# Designing a minibinder for an Lrp/AsnC family regulator

The target is an Lrp/AsnC family transcriptional regulator from Sphingomonadales.

Target sequence: MDSIDRIDRKILAVLQRDGRITNAALAEEVALSPSACLARVRRLEEVGIITGYRADVAVERLRPALIIYGEVTLKRHLPEDFRALESMFAADARVLEAAEISGKSDYLVKVLVTDMAEWRDLTAEWTAGPWQIERVSSSVAMHRTKGFSGYPL

Starting binder: GFEPETAKVRVGEYVVEVYYNYDPETDEYIFDFLVIQYADGSGVKGAVFPDQEPDQPRYSKEELKEQVREDLREQGLSDEDIEAVLSDIR

Co-folded model of the target and the binder:
Amino acid sequence: MDSIDRIDRKILAVLQRDGRITNAALAEEVALSPSACLARVRRLEEVGIITGYRADVAVERLRPALIIYGEVTLKRHLPEDFRALESMFAADARVLEAAEISGKSDYLVKVLVTDMAEWRDLTAEWTAGPWQIERVSSSVAMHRTKGFSGYPL
Amino acid sequence: GFEPETAKVRVGEYVVEVYYNYDPETDEYIFDFLVIQYADGSGVKGAVFPDQEPDQPRYSKEELKEQVREDLREQGLSDEDIEAVLSDIR
Repeated sequence: MDSIDRIDRKILAVLQRDGRITNAALAEEVALSPSACLARVRRLEEVGIITGYRADVAVERLRPALIIYGEVTLKRHLPEDFRALESMFAADARVLEAAEISGKSDYLVKVLVTDMAEWRDLTAEWTAGPWQIERVSSSVAMHRTKGFSGYPL
Repeated sequence: GFEPETAKVRVGEYVVEVYYNYDPETDEYIFDFLVIQYADGSGVKGAVFPDQEPDQPRYSKEELKEQVREDLREQGLSDEDIEAVLSDIR
């Protein structure tokens, strides 16, 4: 049974705030020896509770950036069509997130584009492509009120 | 057949972009969407994406203009600014 105890949760909370914290500093914060702390972090990585480490990037300071939320509906609901579409989403770096959803649409996607013309061209490519897309409903992000900053643990 | 078109007009502190498709052989229009951006590049003031249906309405030029006029009025543009945008539709 893969149990996550209170100290493991504290380790995870600290790492979500500071993924570059030294093991010594982390051990001190959670009241463990450095070797015990390292062993716990390695186990959390090995079992897949820690899935990776990433920099948080303010892309809007680097280039023009618009965030589009798209809802994608397929013409038909065949397993091969879902697989083909998901492969396309995974392959396109502009697709930041994609999730199959309940309701009247099949997928919710979050997409980064330079401008609205790029979005129009992208959706035209999607509907003209082999993925059996019936329609894409669009919402452009006007303001990001809250970004992802970690899970409550 | 239908060709993608954009009317892009600066009105005061905004840039309004109207995306549509035009078929020169039938003189028909399909409204795609519109967006209102701050002219200084700071972001999006508003946007209208019509409800997507399998059969999109085919408009005459005047029907497209009326649809766009209503949408821009709801977004708070003045009648003068709206007419400037409408005059750029092909």

All structures and binding changes described here are computer predictions rather than experimental observations.

## Step 1: N21A

Binder residue N21, on the second strand, only grazes the target's R120. What happens when it is trimmed to alanine?

Result: Predicted affinity is about the same, and the starting design stays. A21 makes no lasting contact with the target, so the asparagine probably contributes little.

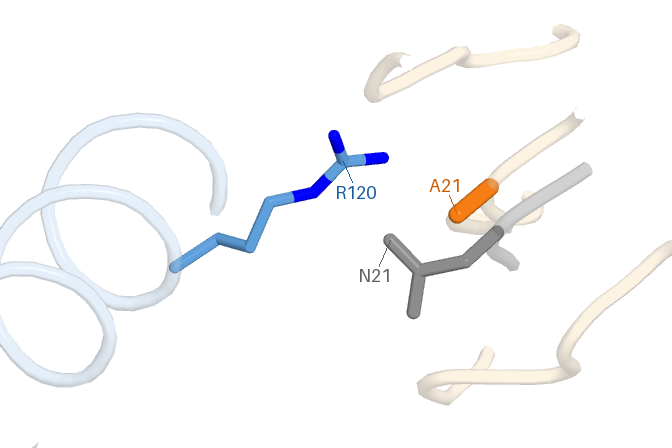
N21A near R120, with the old side chain in gray, the new one in orange and the target in blue. In every panel, a dashed line is a polar contact in that particular model; the description keeps to bonds found in a majority of the models.

## Step 2: F49Q

F49, in a binder loop, rests against the target's M116, S138 and V140. How does polar glutamine fare here?

Result: The substitution is predicted to weaken binding greatly and is dropped. No reliable bound arrangement emerges, but glutamine probably cannot replace the ring's nonpolar contact with methionine and valine.

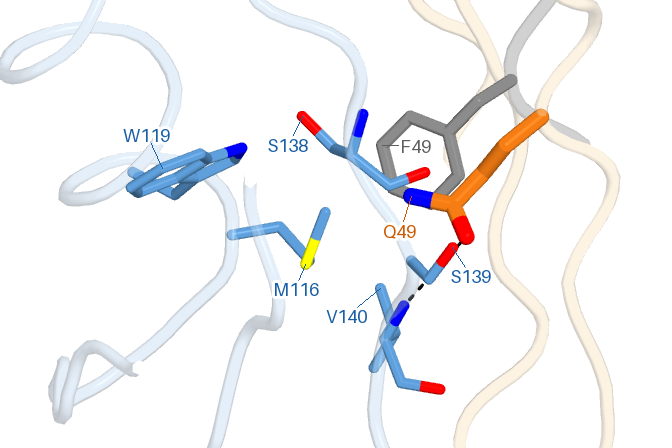
F49Q beside target M116, W119, S138, S139 and V140.

## Step 3: F49W

What if the same phenylalanine, against target M116, S138 and V140, becomes the larger aromatic tryptophan?

Result: Predicted affinity is far lower, so F49 stays. The binder's placement is again uncertain. With glutamine also disfavored, the site appears to select for shape as well as nonpolar character.

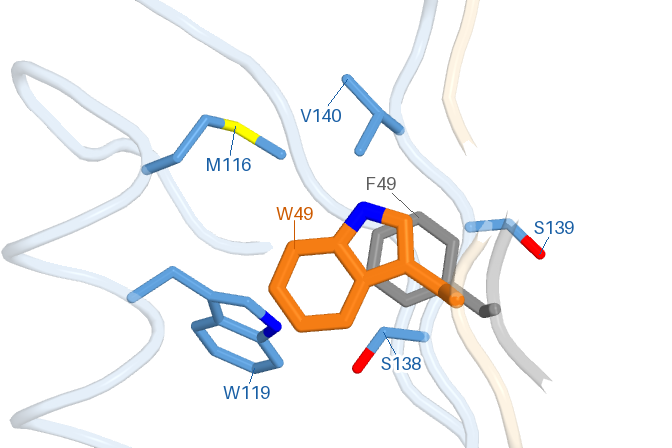
F49W beside target M116, W119, S138, S139 and V140.

## Step 4: F33V

F33, on the binder's third strand, lies against M116 and R120 of a target helix. Can the smaller valine take its place?

Result: Valine is predicted to weaken binding sharply and is discarded. The complex cannot be modelled with confidence, though valine is plausibly too short to cover the two long target side chains.

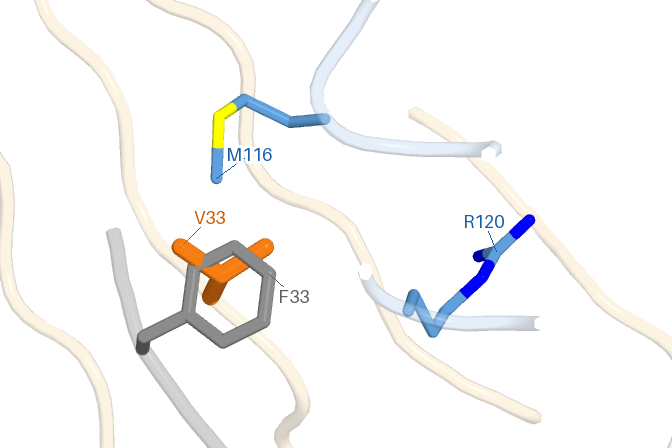
F33V with target M116 and R120.

## Step 5: E5R

E5, on the binder's first strand, hydrogen-bonds through its backbone to target R120. What does reversing its charge do?

Result: Predicted affinity hardly moves, and the substitution is not kept. R5 makes the same backbone bond, which may explain the tolerance. Elsewhere, binder D51 gains contacts with target R135 and S137, and binder Q52 a backbone bond with target V136, without a net benefit.

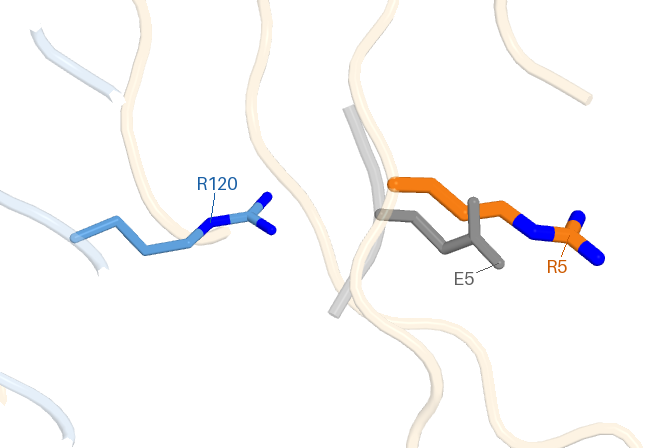
E5R beside target R120.

## Step 6: P4R

The binder's neighboring P4 just brushes target R120. How does a long, positive arginine compare?

Result: Predicted binding is essentially unchanged, so P4 remains. R4 lies against R120 and forms a salt bridge with target D121. Repulsion between the two arginines may cancel that attraction.

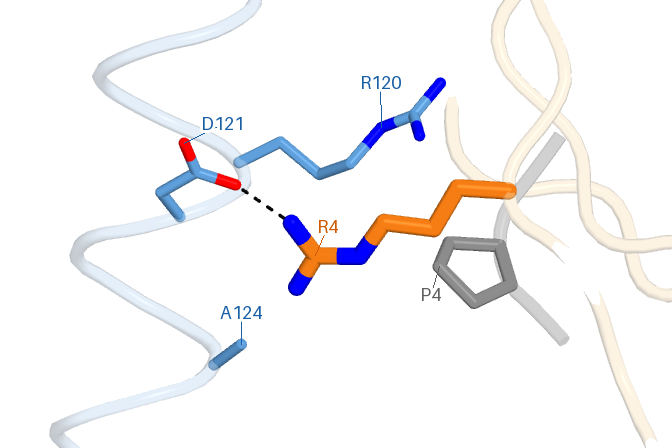
P4R with target R120, D121 and A124.

## Step 7: F33L

Binder F33 still covers target M116 and R120. What about leucine, which reaches farther than valine?

Result: Predicted affinity is lower, though the drop is smaller than with valine, and F33 is retained. No dependable bound structure is available to explain this, but the trend suggests that a broad ring suits this surface better than a branched chain.

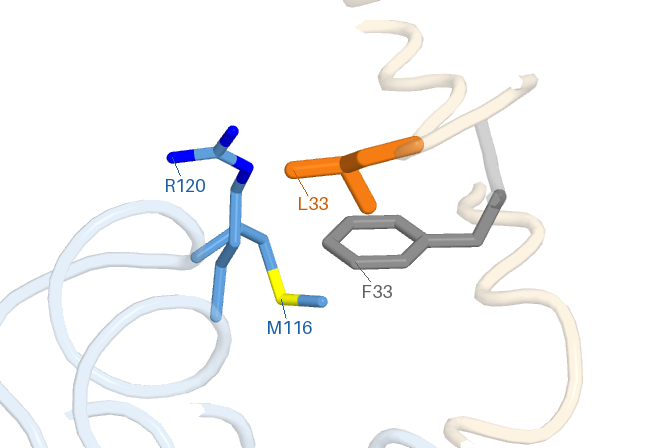
F33L with target M116 and R120.

## Step 8: E53Y

E53 sits in a binder loop and has no persistent contact with the target. What does tyrosine do there?

Result: The substitution is predicted to strengthen binding and becomes part of the best design so far. Y53 lies against target R135, and aromatic rings pair well with arginine's flat, charged end. Binder D51 also gains a salt bridge to R135, and binder D32 meets target R120, although binder Y19 loses its hydrogen bond to the backbone of target A117. The contacts around R135 probably account for the gain.

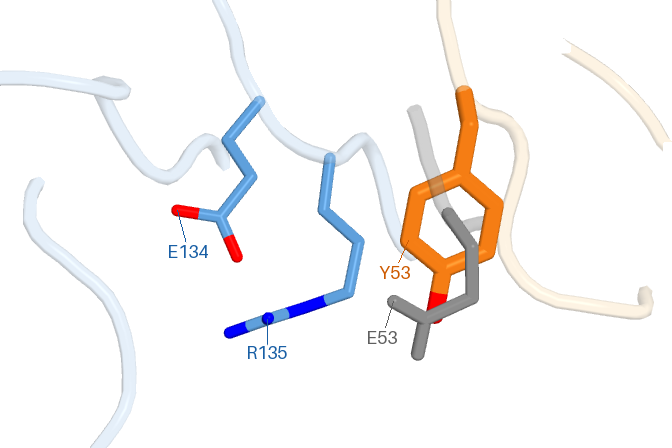
E53Y near target E134 and R135, with the old binder laid onto the new pose.

## Step 9: V44I

In the design carrying Y53, loop residue V44 touches the target's V140 and M142. Does isoleucine's extra carbon matter?

Result: Predicted affinity stays about level, and V44 is retained. I44 touches V140 but not M142, and binder F49 loses a contact with target S139. The added bulk seems tolerated without filling useful space.

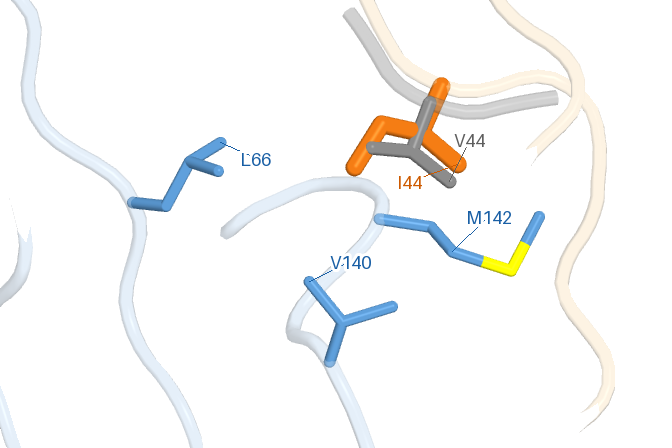
V44I with target L66, V140 and M142.

## Step 10: A47V

A47, on the binder's fourth strand, makes only glancing contact with target V140. What follows from enlarging it to valine?

Result: Predicted affinity is much lower, and A47 stays. With no trustworthy placement of the binder, the cause is uncertain. Valine may crowd the interface or the binder's own fold.

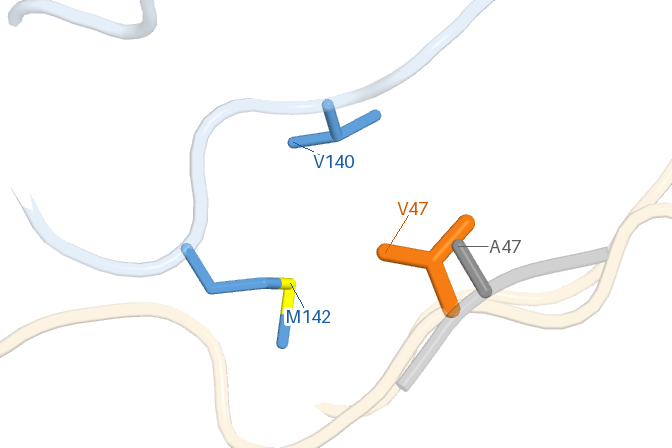
A47V near target V140 and M142.

## Step 11: F49W

With Y53 present, binder F49 touches target M116, S138, S139 and V140. How does tryptophan fare in this setting?

Result: It is predicted to weaken binding, less severely than before, and is set aside. W49 touches M116, W119, R120 and S138, giving up S139 and V140. Binder D51 gains contact with target S137, but binder E5 and Y20 lose their backbone bonds to R120, and binder Y19 leaves M116. The larger ring appears to unsettle the surrounding interface.

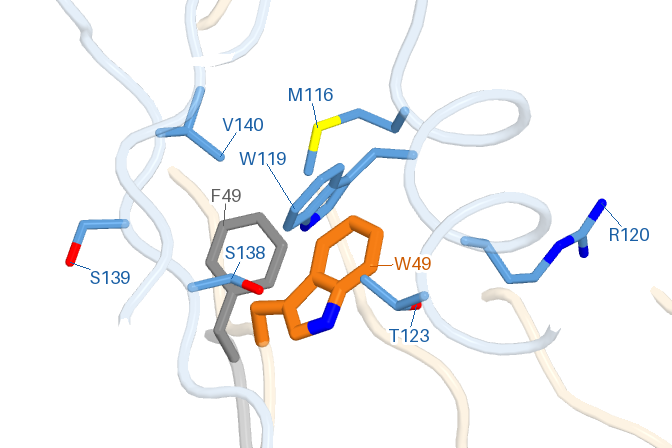
F49W among target M116, W119, R120, T123, S138, S139 and V140.

## Step 12: E5D

Binder E5 bonds to target R120 through its backbone. What if it is shortened to aspartate, keeping its charge?

Result: There is no appreciable change in predicted affinity, and E5 stays. D5 preserves the bond, while binder F49 loses contact with target S139. Together with E5R, this suggests that the backbone matters more here than the side chain.

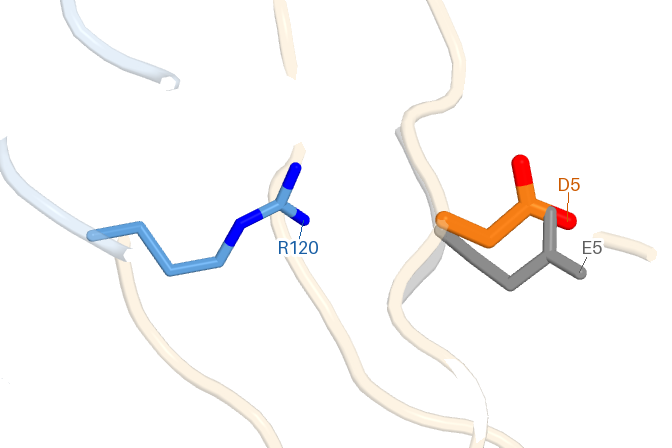
E5D beside target R120.

## Step 13: F33E

Binder F33 now touches target M116, W119 and R120. What happens with glutamate, whose charge is opposite to that of R120?

Result: Predicted affinity is far lower, so the substitution is rejected. E33 forms a salt bridge with R120 but loses the ring's packing. Binder Y19 also leaves target M116 and A117, and binder E5 loses its backbone bond, despite new target contacts from D51 and Q52. As with valine and leucine, the likely problem is the loss of a broad nonpolar surface.

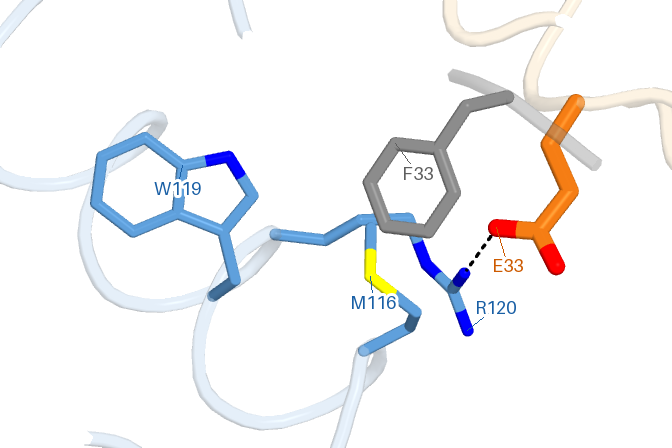
F33E with target M116, W119 and R120.

## Step 14: P54F

P54, in the binder loop beside Y53, rests on target T127. How does phenylalanine compare?

Result: This substitution is predicted to weaken binding and is not carried forward. F54 touches target K75 and E134 instead, and binder Q52 loses its hydrogen bond to target T123. Proline's rigidity may help shape the loop, and the ring's new charged neighbors seem to offer too little in return.

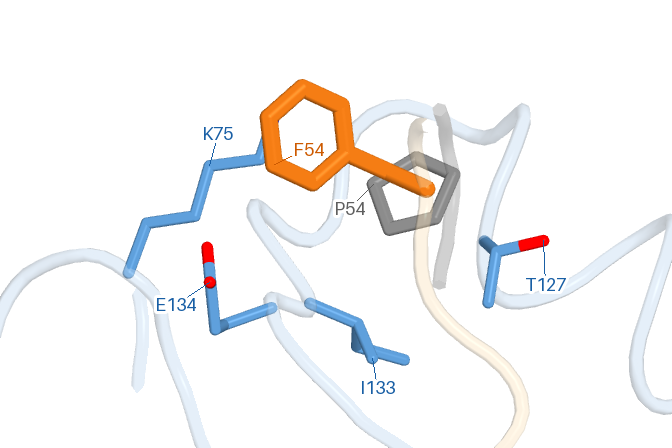
P54F with target K75, T127, I133 and E134.

## Step 15: Q37F

Q37, on the binder's third strand, makes no sustained contact with the target. What does phenylalanine do at this position?

Result: Predicted affinity is higher, and F37 joins Y53 in the best design so far. The ring reaches L66 on a target strand, probably adding hydrophobic contact that the polar glutamine did not supply.

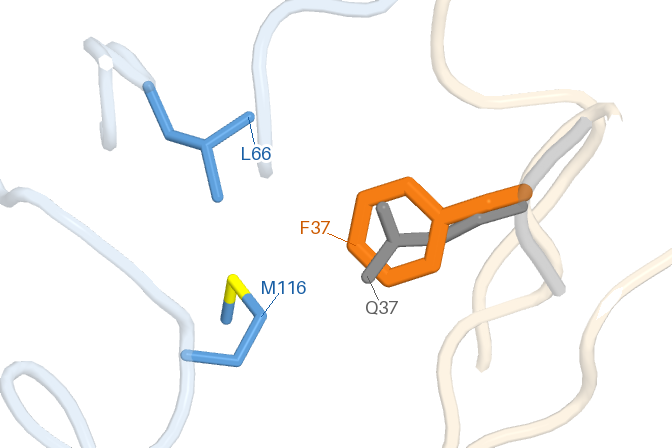
Q37F near target L66 and M116.

## Step 16: Q52W

Binder loop residue Q52 hydrogen-bonds to target T123 and pairs backbone to backbone with target V136. What happens when it becomes tryptophan?

Result: Tryptophan is predicted to strengthen binding and is kept. W52 gives up the T123 bond but preserves the backbone pairing, and spreads across target T127, I133, E134, R135 and V136. This broad contact likely outweighs the lost bond. Other contacts shift too: binder D32 forms a salt bridge with target R120, binder F49 takes over from F33 against target W119, and binder P54 leaves T127.

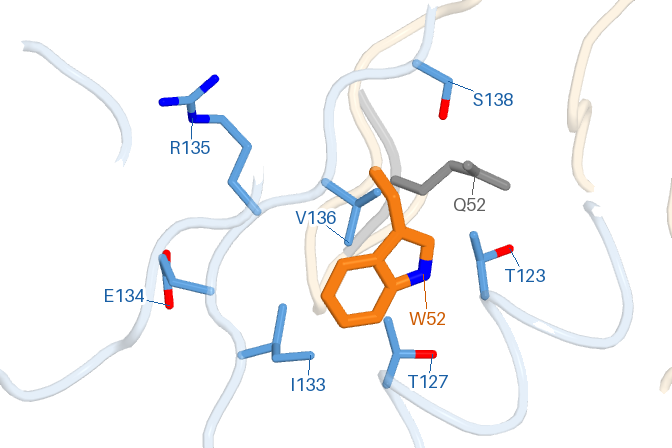
Q52W among target T123, T127, I133, E134, R135, V136 and S138.

## The final design

The best design overall combines E53Y, Q37F and Q52W. Its predicted affinity is far higher than that of the starting binder, and its interface is modelled with confidence.

Final binder: GFEPETAKVRVGEYVVEVYYNYDPETDEYIFDFLVIFYADGSGVKGAVFPDWYPDQPRYSKEELKEQVREDLREQGLSDEDIEAVLSDIR

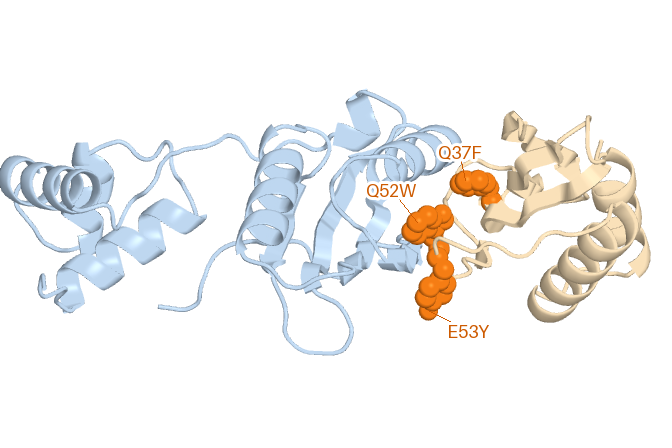
The whole final complex, with the target in pale blue, the binder in pale orange and the side chains that differ from the start as orange spheres.

## What this target wants from a binder

The predictions favor a nonpolar core over the target's M116, R120 and V140, carried by binder Y19, F33, V35, V44 and F49. Phenylalanine is preferred to every alternative tried at 33 and 49, and small alanine is preferred to valine at 47.

Around that core, they favor aromatic side chains at three binder positions: phenylalanine at 37 against target L66, tryptophan at 52 across T127 and I133 to V136, and tyrosine at 53 against R135. In the final model, binder D32 and D51 form salt bridges with target R120 and R135, respectively, though neither is tested by substitution. Backbone hydrogen bonds from binder positions 5, 20 and 52 add polar anchors. The substitutions tried at 4, 5, 21 and 44 make little predicted difference.

The predictions argue against shrinking F33 or trading it for a salt bridge, making position 49 polar or larger, enlarging A47, and replacing P54 with a bulky ring.